# Side-chain replacements in a nanobody designed against YcnE

The target is YcnE, a putative monooxygenase from Planctomycetota. Its site spans a helical face, including K60, K64, K67 and F72, and neighbouring strands carrying K5, I7, K86 and S88.

Target sequence: MSISKLITIKAKLNNEQNLLELLKEMVAESKKEMGCLTYDLYQETQNPREFSLMETWESKEDLKAHKQSEHFKYFVLKAPELIEDKSSVELIHHA

Starting nanobody, 124 residues: QVQLQESGGGLVQAGGSLKLSCTASGLILFFFTLGWFRQIARKKREFVASIETYDGDTNYLDSVKGRFIISRDDAKNTLYLQMNSLKPEDTAVYYCAAARGFVEFTDDSEPDYWGQGTQVTVSS

Predicted structure:
């Protein structure tokens, strides 16, 4: 069944633009993947260090493939130097 | 450097419960696979449970599914294993482990970091 996740990422101070650029690259590449139903990036208007990704994948296998992709591996390599905090929740889509 | 320290082991009667903890110190573990392995006396080490720190995805050894629950507290940088309905065959030294990235742990996996282990003994 489809899997929806909300990933919230807080940039380190003064790294907001660098993290935004990295996340935009993730969005562009992730939307090309088989099984990527939703991959949308948001930034809080009043807290510009706070970003959110809304992701929906058609299957667990598609999400696994996403986490093994070259763009995800690049993100894993670069993001730690830009990120202060991260959280995630799995969501049920109701409407 | 990531350093892992287990606690919570001990002696418990069959049917009982224990909760193991593993505290990580050093770097924040945003993109790791964390897990528990166990070493039963005179047997190969076996994989027990794992959790991916990015999105919370979990995997379990079939024989512990429904009895063991892996979880973590991101704020405390602590990994847990809630072990319920314990059986004598669960007696082992339990090890916390961490690997960079998102790997599917098996009995033969070589995680990047290991704890020192905590003994769980289940009496009949």
């Amino acid at each position: 069944m489809s899997i929806s996740k909300l990933i919230t990422i807080k940039a380190k101070l003064n790294n907001e633009q660098n993290l935004l650029e990295l996340l935009k690259e993730m969005v562009a590449e992730s939307k090309k993947e088989m099984g990527c139903l939703t991959y949308d990036l948001y930034q809080e208007t009043q807290n510009p260090r706070e970003f959110s990704l809304m992701e929906t994948w058609e299957s667990k296998e598609d999400l696994k493939a996403h986490k093994q992709s070259e763009h995800f591996k690049y993100f894993v390599l670069k993001a730690p130097e830009l990120i202060e905090d991260k959280s995630s929740v799995e969501l049920i889509h109701h409407a | 450097q990531v350093q892992l320290q287990e606690s919570g082991g001990g002696l418990v009667q069959a049917g009982g419960s224990l909760k193991l903890s593993c505290t990580a110190s050093g770097l924040i573990l945003f993109f790791f696979t964390l897990g528990w392995f166990r070493q039963i006396a005179r047997k190969k080490r076996e994989f027990v449970a794992s959790i991916e720190t990015y999105d919370g995805d979990t995997n379990y050894l079939d024989s512990v599914k429904g009895r063991f629950i892996i979880s973590r507290d991101d704020a405390k940088n602590t990994l847990y294993l809630q072990m319920n309905s314990l059986k004598p065959e669960d007696t082992a030294v339990y090890y916390c482990a961490a690997a960079r990235g998102f790997v599917e742990f098996t009995d033969d996996s070589e995680p990047d970091y290991w704890g020192q282990g905590t003994q769980v003994t289940v009496s009949s």

Numbering is sequential along each chain and follows no antibody scheme. Nothing here is measured: all structures and outcomes are computed predictions. Replacements are always in the binder, and each mutant is compared with the parent, the best design so far.

## F30Y and Y54M

F30 in CDR1 packs against target I83, D85 and K86. Y54 in CDR2 contacts target I7, F72 and K86 and hydrogen-bonds to E55. Relative to the parent, F30Y with Y54M makes the predicted interaction weaker. No reliable pose emerges. Losing the ring at 54 or adding a hydroxyl at 30 could be responsible.

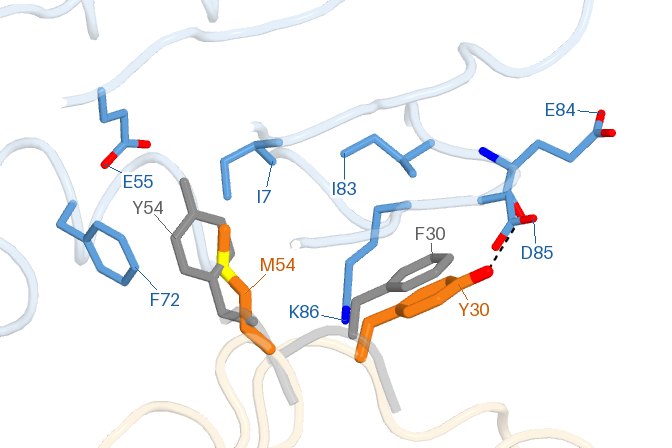
Y54M and F30Y near target I7, F72, I83 and K86, with old side chains gray, new ones orange and target residues blue. The close-ups each come from a single predicted structure, whose polar contacts are dashed; the text goes by what most predictions agree on, which may be fewer bonds.

## Y54W and D55S

Beside Y54, binder D55 forms salt bridges with target K5 and K67. Y54W with D55S is predicted to reduce affinity. The placement is uncertain; tryptophan may crowd the site, and serine cannot supply the charge.

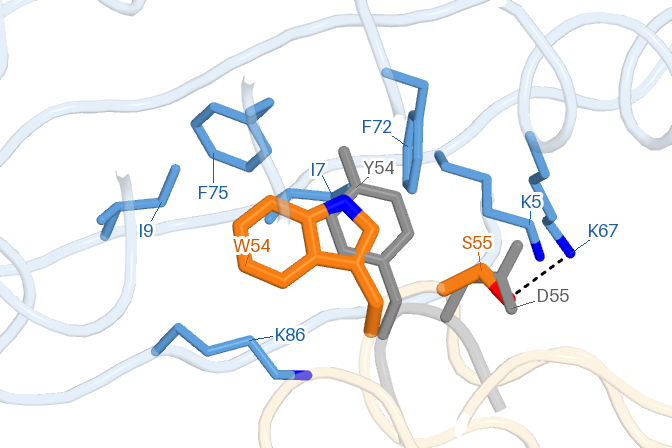
Y54W and D55S near target K5, I7, K67 and F72.

## D57N and F102R

D57 in CDR2 pairs with target K67, while F102 in CDR3 rests on K67 and F72. In the D57N/F102R mutant, the modelled hold on the target is far weaker. It has no dependable pose. Removing an acid and adding a base plausibly both disfavor a lysine-rich surface.

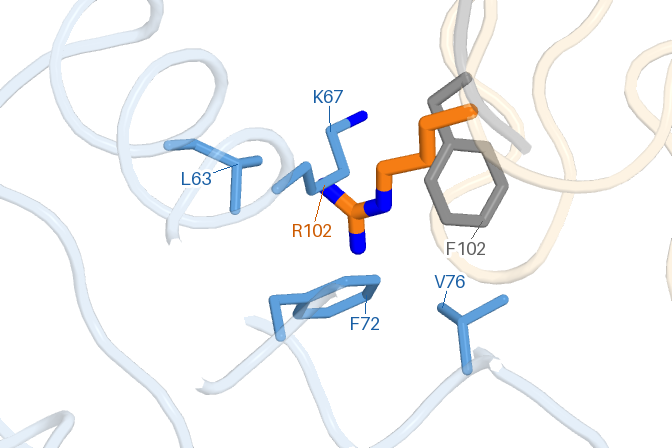
F102R, laid onto the parent's pose, near target K67 and F72.

## F30S and E104R

F30 lies against target I83, D85 and K86, and E104 in CDR3 forms a salt bridge with target K64. The binder carrying F30S and E104R shows a large loss of predicted affinity. Its position is unresolved. Serine probably gives up packing, and arginine may repel K64.

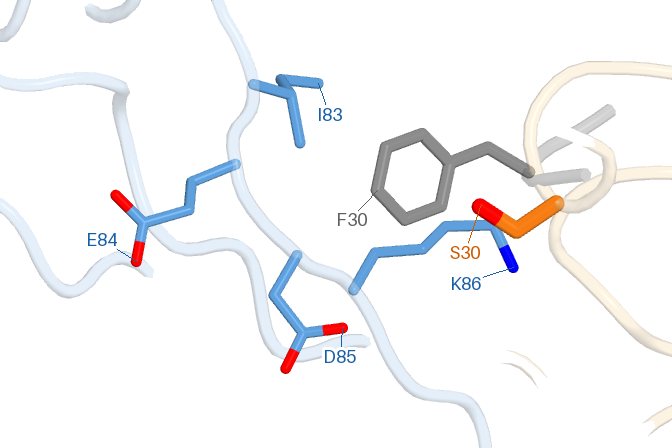
F30S near target I83, D85 and K86.

## I28L and G56D

I28 in CDR1 makes no lasting contact, and G56 in CDR2 only grazes target S88. With I28L and G56D, predicted affinity stays about level, so the parent is retained. Neither position engages the target further, although binder F102 gains a backbone hydrogen bond to target Q68.

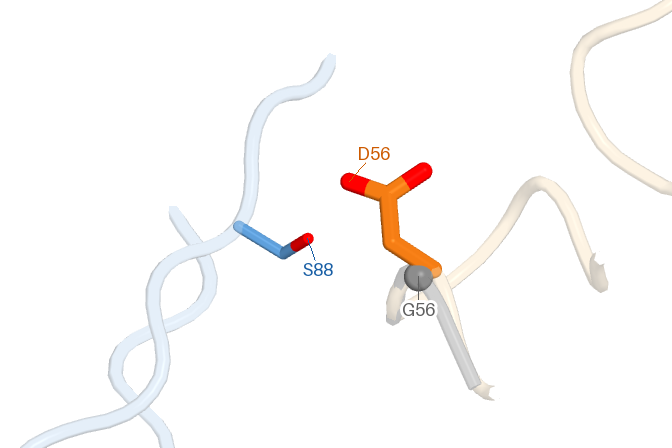
G56D beside target S88.

## G56D and F102L

G56D now accompanies F102L, which replaces the ring lying on target K67 and F72. Predicted binding moves upward, and this mutant becomes the parent. D56 hydrogen-bonds to target S88, and L102 keeps the packing partners of phenylalanine. Because G56D gave no gain alongside I28L, the benefit may come from leucine or from the combination.

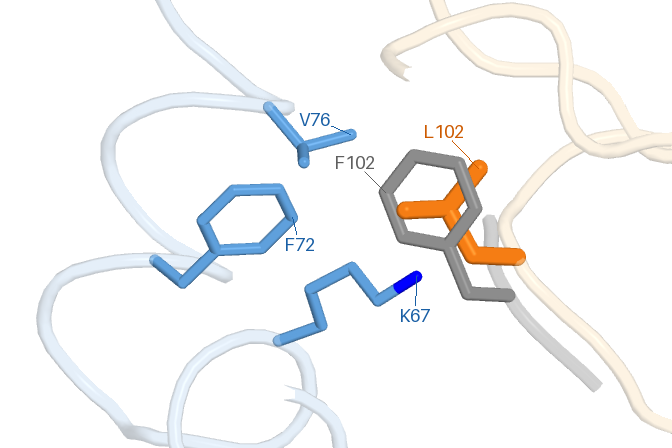
F102L near target K67, F72 and V76.

## E52D and D55N

In CDR2, E52 pairs with target K67, and D55 with K5 and K67. Together, E52D and D55N make the computed interaction far weaker. No trustworthy pose is found. Shortening one acid and neutralizing the other probably undermines the pairing with these lysines.

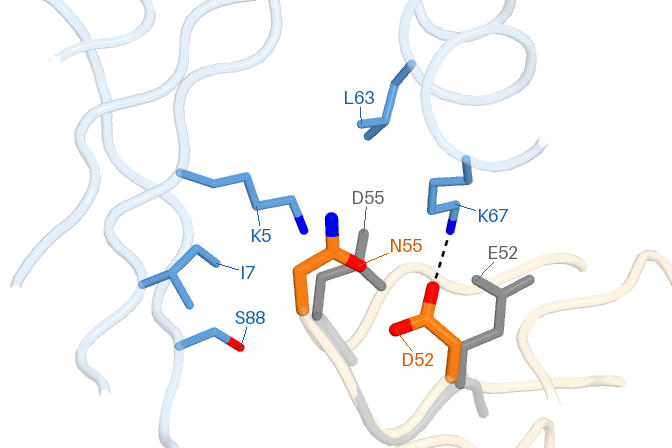
D55N and E52D near target K5 and K67.

## F31G and D55G

F31 in CDR1 covers target F75, V76, A79 and P80, while D55 bridges K5 and K67. F31G with D55G is predicted to reduce affinity sharply. The binder has no well-defined placement, consistent with losing both hydrophobic packing and a charged anchor.

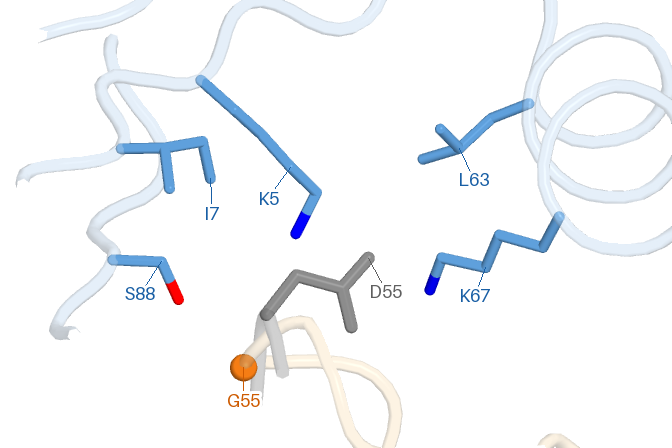
D55G near target K5, I7 and K67.

## E52K and D55N

E52 and D55 both offer negative charge to target K67. In the E52K/D55N mutant, the predicted hold is weaker. The binder adopts a different pose, with K52 lacking stable contact and N55 only brushing target K67 and Q68. The original arrangement likely depends on at least one of these acids.

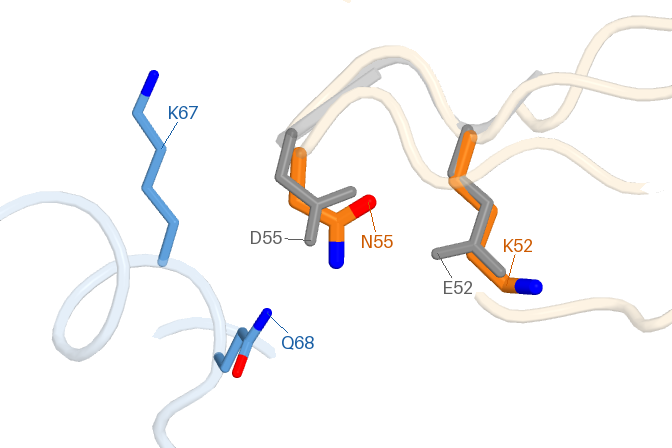
D55N and E52K near target K67 and Q68, with the parent laid onto the new pose.

## T53Q and D56S

T53 in CDR2 makes a backbone hydrogen bond to target K86, and D56 bonds to S88. The binder carrying T53Q and D56S shows a large drop in computed affinity. Its pose is uncertain. Since the starting design docks with glycine at 56, glutamine disturbing the loop is a plausible but untested cause.

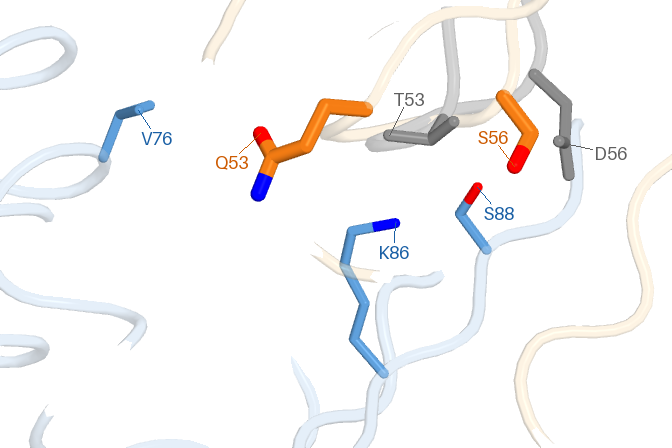
T53Q and D56S near target K86 and S88.

## D57E and E104P

D57 forms salt bridges with target K60 and K67, and E104 with K64. With D57E and E104P, predicted affinity rises above the parent's, and both are carried forward. E57 packs on target K5 and L63 and pairs with K5, despite nearby target E90. P104 rests against K64. Binder D55 loses its K5 salt bridge but packs on K67, and L102 gains a backbone hydrogen bond to target Q68. Glutamate's longer reach may help, as may proline stiffening CDR3.

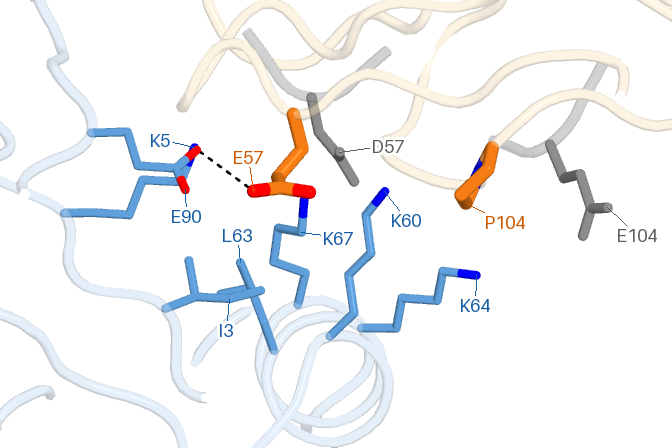
D57E and E104P near target K5, K60, L63, K64, K67 and E90.

## R100E and D107E

Neither R100 nor D107 in CDR3 contacts the target consistently. For R100E with D107E, the direction of predicted binding is upward, making this the new parent. Neither glutamate makes a steady contact, so contacts do not explain the gain. A more negative binder may suit the lysine-rich site.

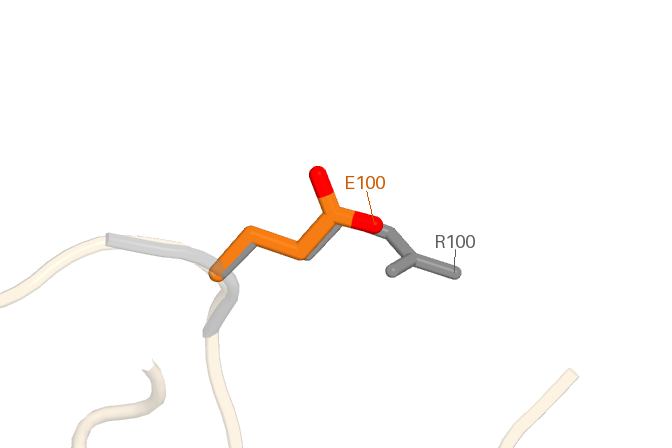
R100E, with no target residue close enough to be drawn.

## L29D and T58Y

L29 in CDR1 has no stable partner, and T58 in CDR2 only skims target K60. L29D with T58Y leaves the modelled interaction about as strong as before, and the parent stays. Y58 gains a backbone hydrogen bond to K60. This may be offset as binder F31 loses contact with target P80 and binder D55 loses a backbone bond to target S88.

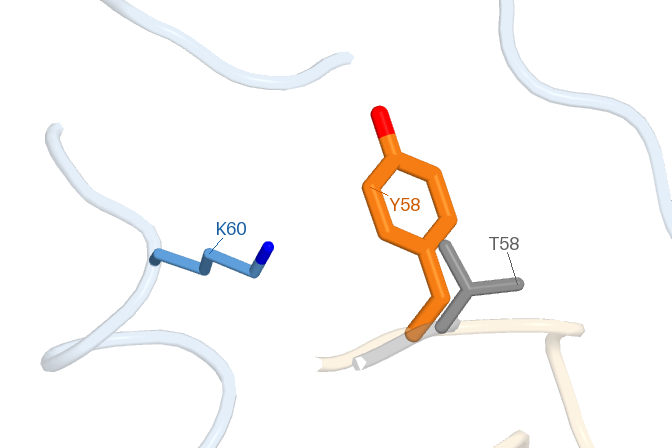
T58Y beside target K60.

## L29D and F32Y

L29 and F32 in CDR1 both lack persistent target contacts. L29D with F32Y is predicted to roughly preserve affinity and is not adopted. The new side chains also stay unengaged, which probably explains the tolerance.

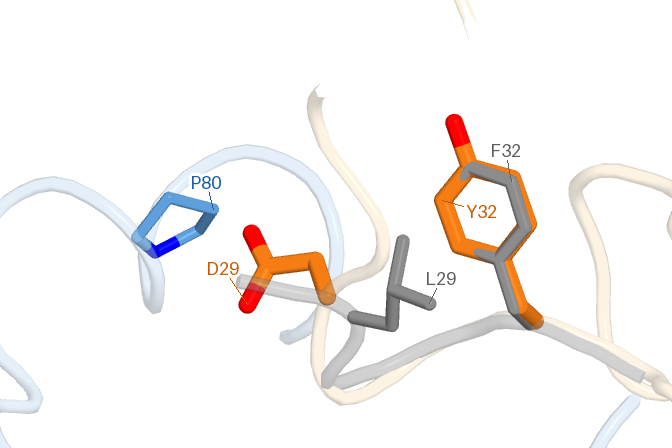
L29D and F32Y near target P80.

## F32Y and T58Y

F32 has no regular partner, and T58 lies at the fringe of target K60. In the F32Y/T58Y mutant, the computed hold is weaker. Y32 remains unengaged and Y58 only grazes K60. Each replacement was tolerated alongside L29D, and the contacts do not account for this decline.

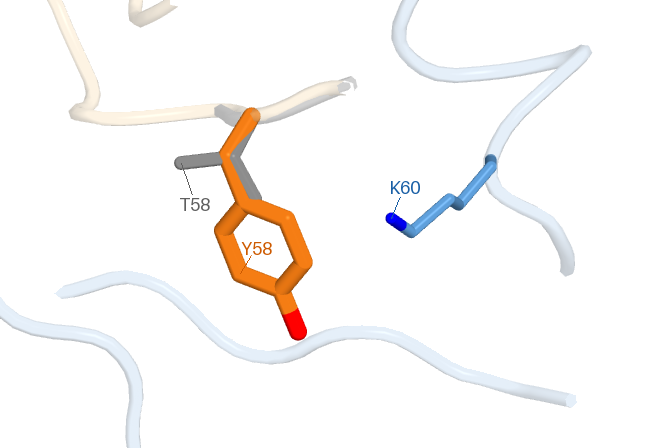
T58Y next to target K60.

## D56N and E57D

D56 bonds to target S88. In this parent, E57 packs on target K5 and L63 and pairs with K5 and K60. The binder carrying D56N and E57D shows a loss of predicted affinity. N56 still bonds to S88, including its backbone, while D57 pairs with K60 and K67 but leaves K5 and L63. Binder Y54 gains a backbone bond to S88 as D55 loses one, and L102 comes off K67. Reduced reach at 57 or lost charge at 56 may be the cause.

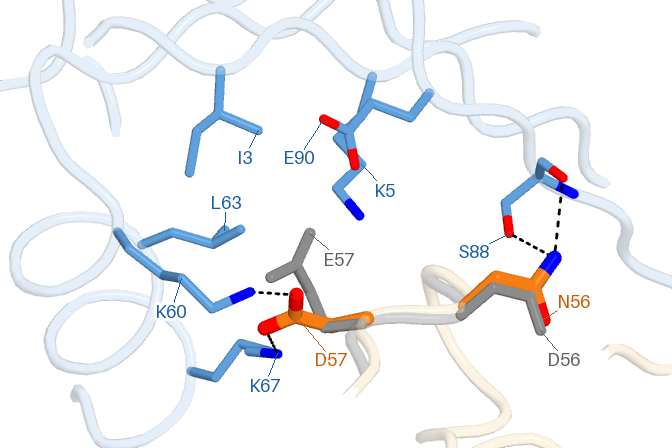
E57D and D56N near target K5, K60, L63, K67 and S88.

## Y54L and L102D

Y54 packs against target I7, F72, F75 and K86, and L102 against K67 and F72. With Y54L and L102D, predicted affinity sinks far below the parent's. No convincing pose remains. Losing the ring and placing a charge beside F72 could each disrupt the nonpolar packing.

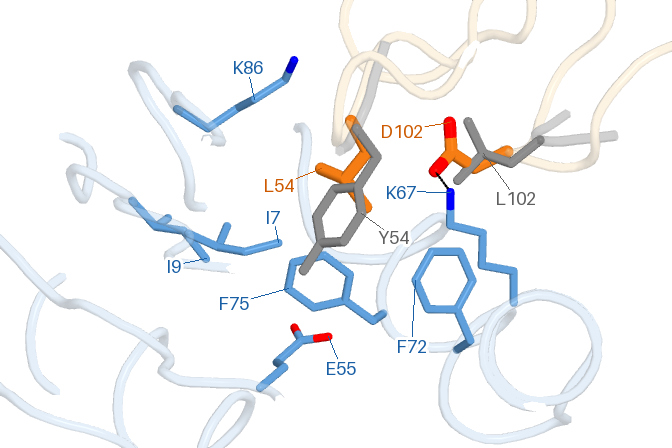
Y54L and L102D near target I7, K67, F72 and F75.

## The final design

The best design carries G56D, D57E, R100E, F102L, E104P and D107E. It is predicted to bind far better than the starting nanobody, with moderate confidence in its interface.

Final sequence: QVQLQESGGGLVQAGGSLKLSCTASGLILFFFTLGWFRQIARKKREFVASIETYDDETNYLDSVKGRFIISRDDAKNTLYLQMNSLKPEDTAVYYCAAAEGLVPFTEDSEPDYWGQGTQVTVSS

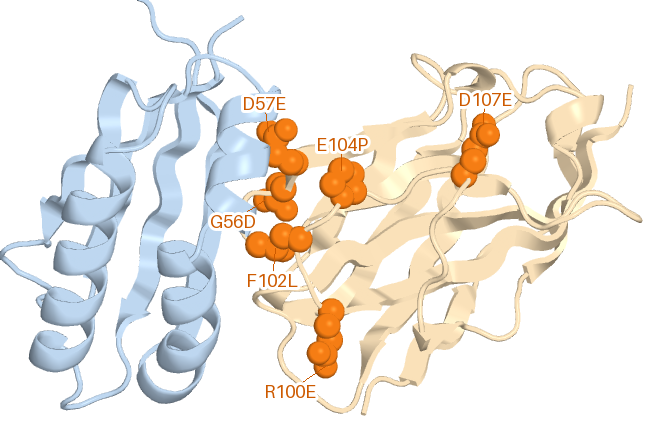
The final complex, with the target pale blue, the binder pale orange and side chains that differ from the start as orange spheres.

## What the target wants from a binder

The predictions favor nonpolar packing beside an acidic CDR2, although paired replacements leave individual contributions uncertain. Binder F30 covers target I83 and K86, F31 covers the helical patch from F72 to P80, and Y54 lies against I7, F72 and F75. Aromatic side chains appear to suit these positions, while leucine serves at 102 against target K67 and F72.

Among the binder's acids, E52 and D55 pair with target K67, the longer E57 reaches K5 and K60, and D56 hydrogen-bonds to S88. T53, Y54 and D55 add backbone hydrogen bonds to the strand bearing target K86 and S88. Proline at 104 and glutamates at 100 and 107 belong to favored combinations, without steady contacts in the final model.

The predictions disfavor mutants that strip the rings at 30, 31 or 54, neutralize D55, enlarge T53, put either charge at 102, or bring positive side chains toward the target's lysines.